The starting design was a 70-residue minibinder set against the C-type lectin domain of mouse early activation antigen CD69. Both the structures and the effects on binding described here came from computer models, not from measurements.

Target: YKRTCYFFSTTTKSWALAQRSCSEDAATLAVIDSEKDMTFLKRYSGELEHWIGLKNEANQTWKWANGKEFNSWFNLTGSGRCVSVNHKNVTAVDCEANFHWVCS

Starting design: MWKTLKKSAVLLDSGEIVIVELILLGGEYYYRVASSLSDKPMVVSADEEDLEEETFKKNAKKFAKQFVAN

In silico complex, binder last:
């Protein structure tokens, strides 16, 4: 039985700085592999925006923080290059926004 | 937003107190692990077996130690 472990920040940072914070703990911004985990992250996040480990590369390819390409198993809305979640939405937003974040 | 089903305050050898909760959120079970010394609560997936008192106590100690080791 393998357990999934997430860390939720109590402060806010840009996407790049949040990723650096995760790396200091030998983690990455959250890579989400299932609807169950996405549902959990959305519910736990509540109304506050939280960065996850999904970013659009310069060649318009969406990639997870672990380097895997995003296979579009959920829909993204918005026009930014970095992805955040709250209890209602999974949104592509400006990477310089200051949001909470999730490491895994 | 979540419902706490079990809660333990784990006192570590360092003197740090770590609060470990078994919570129900969206029909699923989780451990929530936090202390005043950290700005990043840890959340670990769980299941119905974790409701058993000895299982909860054992895992609460384990996760409290894991939490401070990170």

The binder's fourth strand ran alongside a target strand, with backbone hydrogen bonds from binder residues 39, 41, 43 and 45 to target Thr10, Phe8, Tyr6 and Thr4. Binder Trp2, Leu25, Tyr30 and Val43 covered a helical patch formed by target Phe40, Arg43 and Tyr44. Salt bridges joined binder Glu28, Lys40 and Asp50 to target Lys36, Asp25 and Arg3, respectively. Each design was made from the running best and compared with it, and every replacement was in the binder.

The first design carried Tyr31→Gln, in the third strand, where the tyrosine had only grazed target Arg3. The variant was predicted to be less able to bind, and no reliable pose emerged. So faint a contact hardly explained the loss; the ring may have supported the binder's own fold.

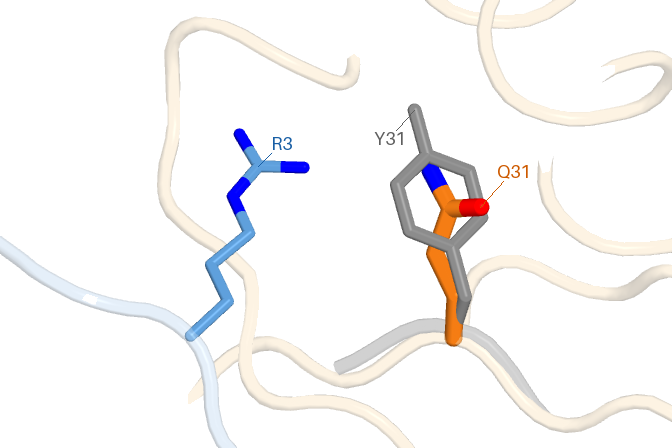
Tyr31→Gln near target Arg3, with the old side chain gray, the new one orange and target residues blue. In every panel, a dashed line is a polar contact in that particular model; the description keeps to bonds found in a majority of the models.

The next design combined Leu25→Asp and Phe63→Gln. The leucine, in the second strand, had rested against target Phe40, Arg43 and Tyr44, and the phenylalanine, in the helix, against target Arg3. Together they reduced predicted binding and left the pose uncertain. Both exchanged a hydrophobic contact for a polar group, a plausible cost, though their shares could not be separated.

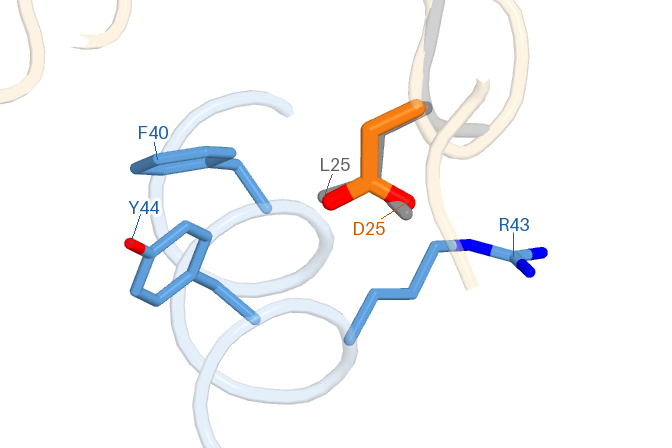
Leu25→Asp, overlaid on the earlier pose, with target Phe40, Arg43 and Tyr44.

Asp39→His changed a loop residue whose backbone hydrogen-bonded to target Thr10. It had essentially no effect on predicted binding, and the starting design remained the running best. Histidine kept the same bonds, as might be expected when the main chain makes the contact.

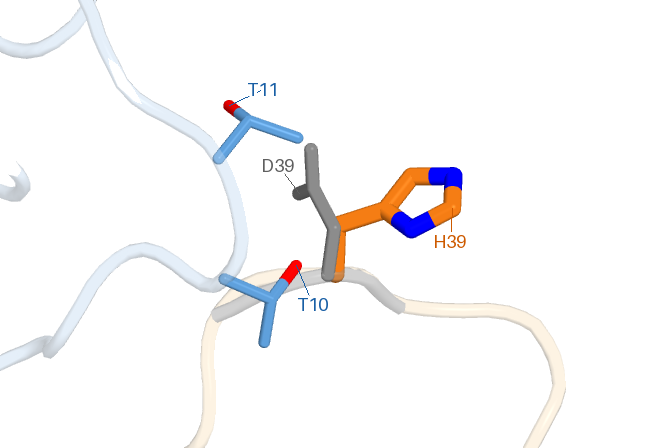
Asp39→His beside target Thr10 and Thr11.

Ser45→Thr and Asp47→Asn came together. The serine, in the fourth strand, had hydrogen-bonded to target Arg3 and Thr4, while the aspartate, in the following loop, just brushed target Tyr1. The pair was computed to favor binding and became the running best. Thr45 kept the bonds and added packing against target Thr4, and Asn47 settled against target Tyr1. Threonine's branched side chain suits a strand, but either replacement could have supplied the gain.

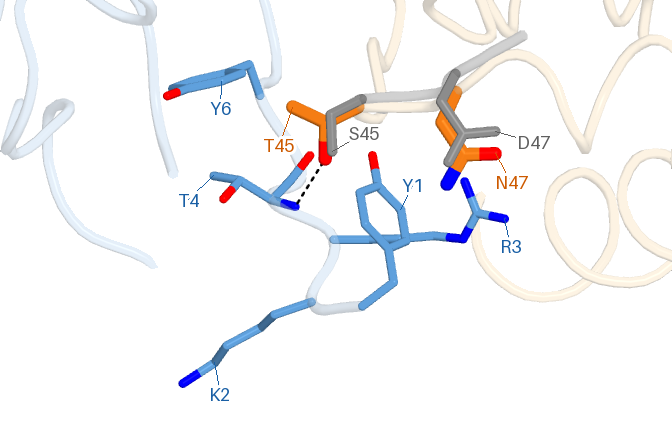
Ser45→Thr and Asp47→Asn with target Tyr1, Lys2, Arg3, Thr4 and Tyr6.

Glu21→Leu altered a second-strand position with no lasting target contact. The variant was predicted to bind better and was carried forward. Leucine made no lasting contact either, and packing elsewhere against target Phe8 and Cys5 was lost. The interface did not explain the gain, which may have arisen within the binder's fold.

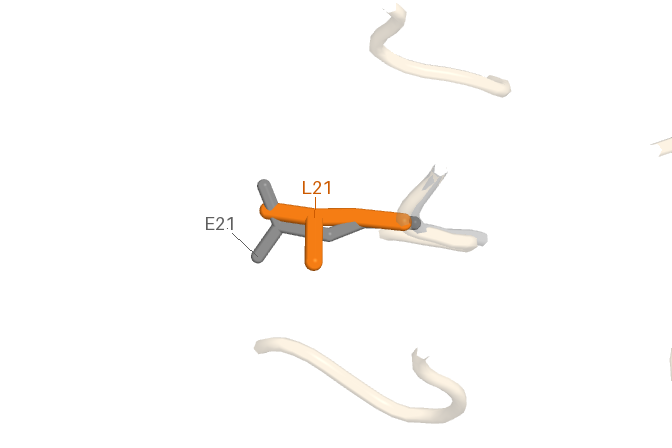
Glu21→Leu, with no target residue close enough to be drawn.

Met42→His replaced a fourth-strand side chain lying against target Cys5 and Phe7. In this binder, it sharply reduced predicted binding, and the model could not place the variant with confidence. A rigid, polar ring was probably a poor substitute for a flexible, nonpolar chain on this hydrophobic surface.

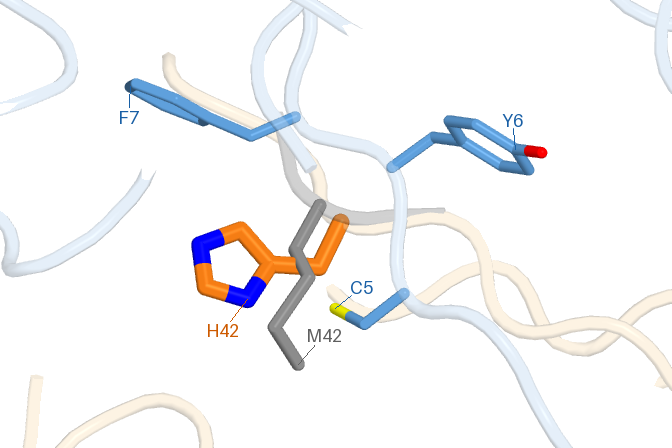
Met42→His with target Cys5, Tyr6 and Phe7.

Lys40→Asp reversed the charge of a fourth-strand residue that formed a salt bridge with target Asp25. It greatly weakened modelled binding. The aspartate touched target Phe8 and Ser9 and hydrogen-bonded to target Thr10, but the salt bridge was gone, as were binder Asp39's backbone bonds to that threonine. The new contacts apparently could not make up for lost charge pairing and a disturbed strand end.

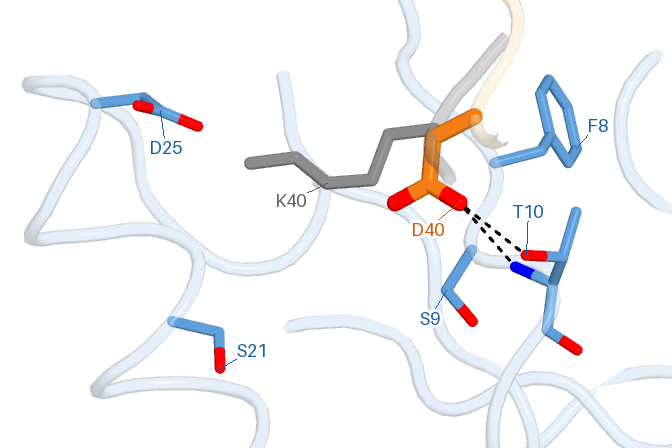
Lys40→Asp with target Phe8, Ser9, Thr10, Ser21 and Asp25.

Thr45→Tyr put a large ring where threonine had hydrogen-bonded to target Arg3 and Thr4. The computed effect on binding was strongly unfavorable, with no dependable pose. Tyrosine was probably too bulky for a place where the two backbones ran so close.

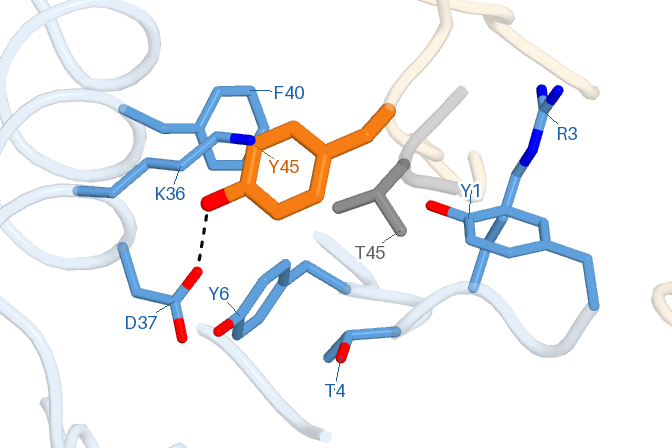
Thr45→Tyr with target residues including Arg3, Thr4, Tyr6, Lys36 and Phe40.

Val43→Lys changed a fourth-strand residue that paired with the backbone of target Tyr6 and nestled among target Phe8, Phe40 and Tyr44. The variant was expected to be far less able to bind, and its position on the target was unresolved. Burying a charge among three aromatic rings was the likely penalty.

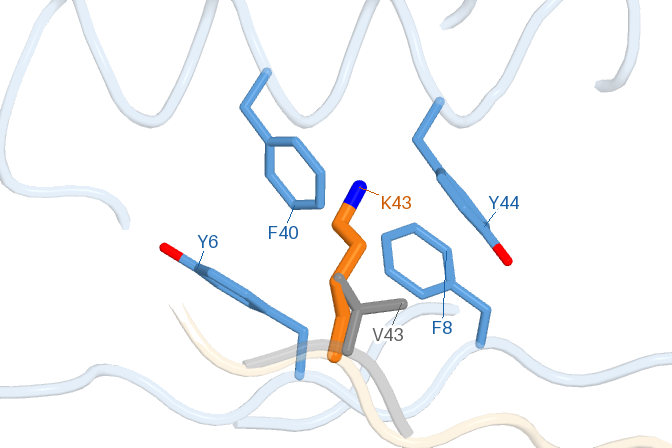
Val43→Lys, overlaid on the earlier pose, with target Tyr6, Phe8, Phe40 and Tyr44.

Ala46→Tyr enlarged a loop residue whose backbone hydrogen-bonded to target Tyr1. This cut predicted binding severely, and no convincing pose was found. Although the contact was through the main chain, the loop may have lacked room for a large ring.

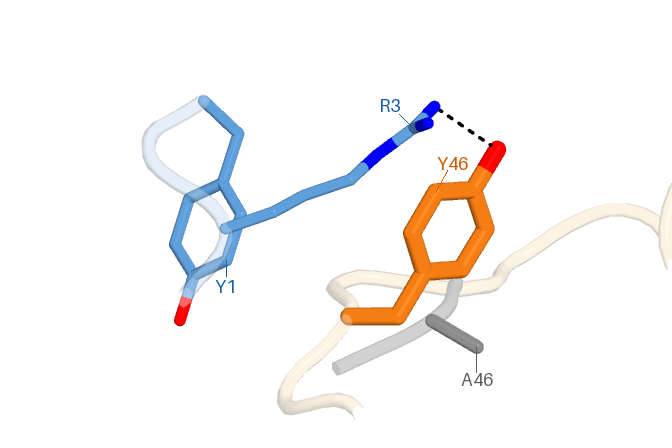
Ala46→Tyr near target Tyr1 and Arg3.

Leu25→His replaced the leucine lying on target Phe40, Arg43 and Tyr44. It weakened computed binding considerably. Histidine still met target Phe40 and Arg43 but no longer reached Tyr44. In line with the earlier design containing aspartate here, this suggested that the patch preferred a nonpolar partner.

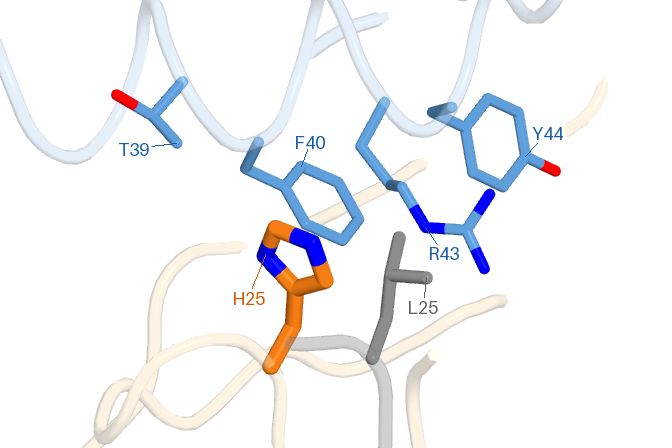
Leu25→His with target Thr39, Phe40, Arg43 and Tyr44.

Met42→Phe offered a hydrophobic ring in place of the methionine on target Cys5 and Phe7. The prediction for binding was unfavorable. Phenylalanine kept target Phe7 but lost Cys5, and binder Asn70 lost its contact with target Phe7. Since both rings tried here had done worse than methionine, a flexible shape seemed to matter as well as hydrophobicity.

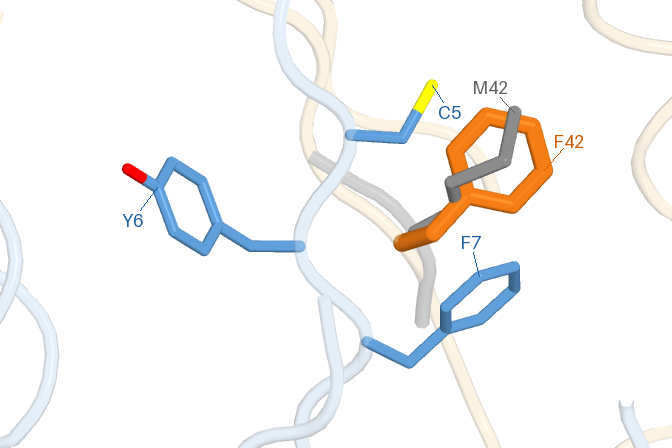
Met42→Phe with target Cys5, Tyr6 and Phe7.

Pro41→Ile changed a fourth-strand residue that paired with the backbone of target Phe8 and leaned on target Thr10. The variant was predicted to be much better able to bind and became the running best. Isoleucine kept both contacts, and neighboring binder Lys40 gained packing on target Phe7. Proline restricts the backbone and lacks an amide hydrogen, whereas isoleucine favors strands, so a more regular strand was a likely explanation.

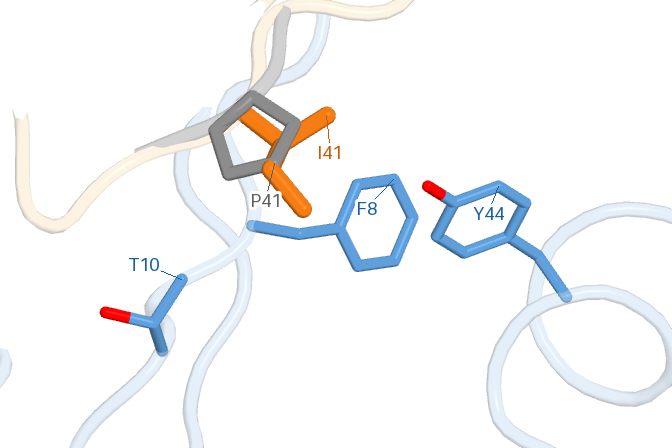
Pro41→Ile with target Phe8, Thr10 and Tyr44.

Val43→Leu was paired with Thr45→Pro. The valine had sat among target Phe8, Phe40 and Tyr44, and the threonine had hydrogen-bonded to target Tyr1, Arg3 and Thr4. Together they reduced predicted binding by a large margin. Leucine kept valine's contacts, but proline lost the bonds to target Tyr1 and Thr4, and binder Ala46 and Asn47 also let go of Tyr1. This pointed toward proline breaking the strand pairing, although leucine was not tested alone.

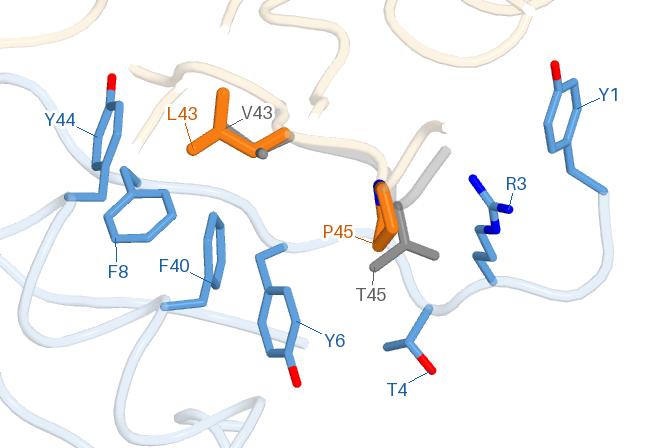
Val43→Leu and Thr45→Pro with target residues including Tyr1, Arg3, Thr4, Phe8, Phe40 and Tyr44.

Thr45→Asn exchanged the threonine bonded to target Tyr1, Arg3 and Thr4 for another polar residue. It weakened modelled binding. Asparagine kept those bonds and added one to the backbone of target Lys2, so the contacts did not account for the result. Its lower preference for strands may have contributed.

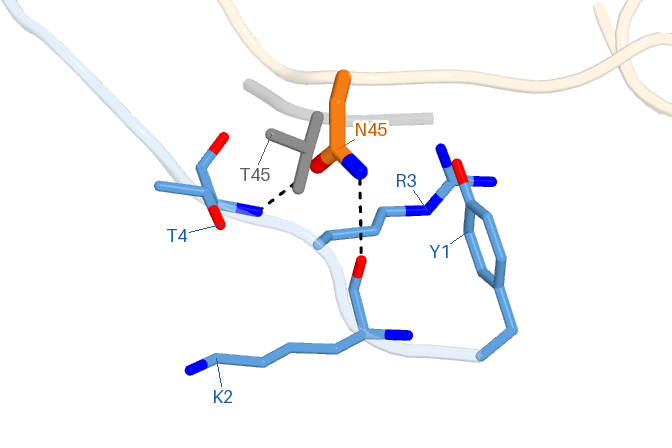
Thr45→Asn with target Tyr1, Lys2, Arg3 and Thr4.

Trp2→Tyr and Thr45→Glu altered both the loop tryptophan resting on target Tyr44 and the threonine paired with target Thr4. The combination was computed to be unfavorable for binding. Binder Tyr2 still touched target Tyr44, and Glu45 gained a salt bridge to target Lys36, but binder residues 45 to 47 all lost contact with target Tyr1. That loss, the smaller ring at position 2, or both may have outweighed the new charge pair.

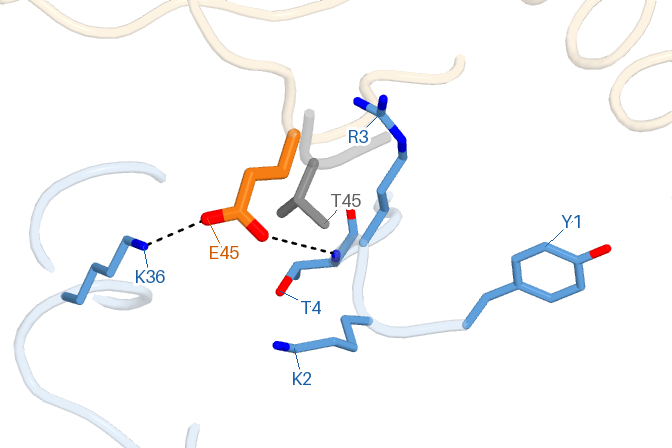
Thr45→Glu with target Tyr1, Lys2, Arg3, Thr4 and Lys36.

Asp39→Ser and Asn47→Trp changed two loop residues, one bonded through its backbone to target Thr10 and the other lying against target Tyr1. The variant was predicted to bind about as well as the running best and was not kept. Serine preserved the backbone bonds. Tryptophan spread across target Tyr1, Lys2 and Arg3, while binder Ala46 lost its bond to Tyr1, so gains and losses may have cancelled.

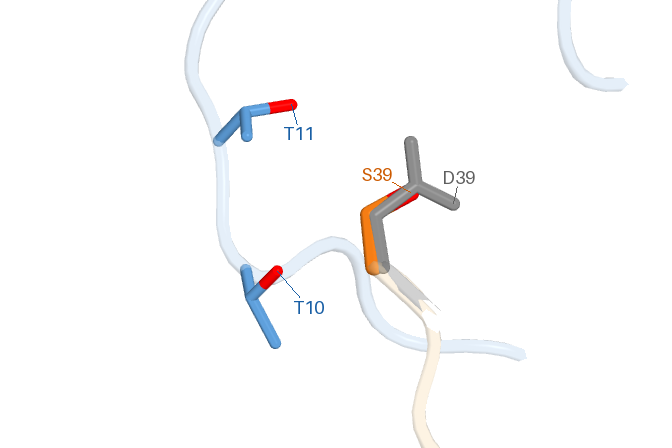
Asp39→Ser beside target Thr10 and Thr11.

The best design overall carried Glu21→Leu, Pro41→Ile, Ser45→Thr and Asp47→Asn. It had a confidently modelled interface and was predicted to bind far better than the starting design.

Final design: MWKTLKKSAVLLDSGEIVIVLLILLGGEYYYRVASSLSDKIMVVTANEEDLEEETFKKNAKKFAKQFVAN

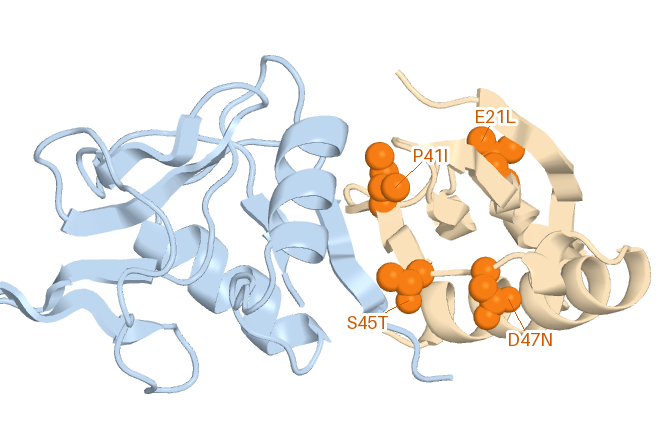
The final complex, with the target pale blue, the binder pale orange and side chains that differ from the start as orange spheres.

For this target, the predictions favored an unbroken binder strand paired along target Thr4 to Thr10, with isoleucine rather than proline at binder position 41 and compact threonine at 45. They favored nonpolar side chains fitted to the target's hydrophobic surfaces: binder Val43 among target Phe8, Phe40 and Tyr44, Leu25 on the target helix, and flexible Met42 across target Cys5 and Phe7. Binder position 40 did better with a positive charge facing target Asp25. Positions 39 and 47 appeared tolerant, while Tyr31 and Leu21 were preferred despite little or no target contact.

The predictions argued against polar or charged groups at binder positions 25 and 43, rings at 42, bulk at 45 and 46, an acid at 40, and proline in the pairing strand. Extra contacts alone did not ensure better predicted binding.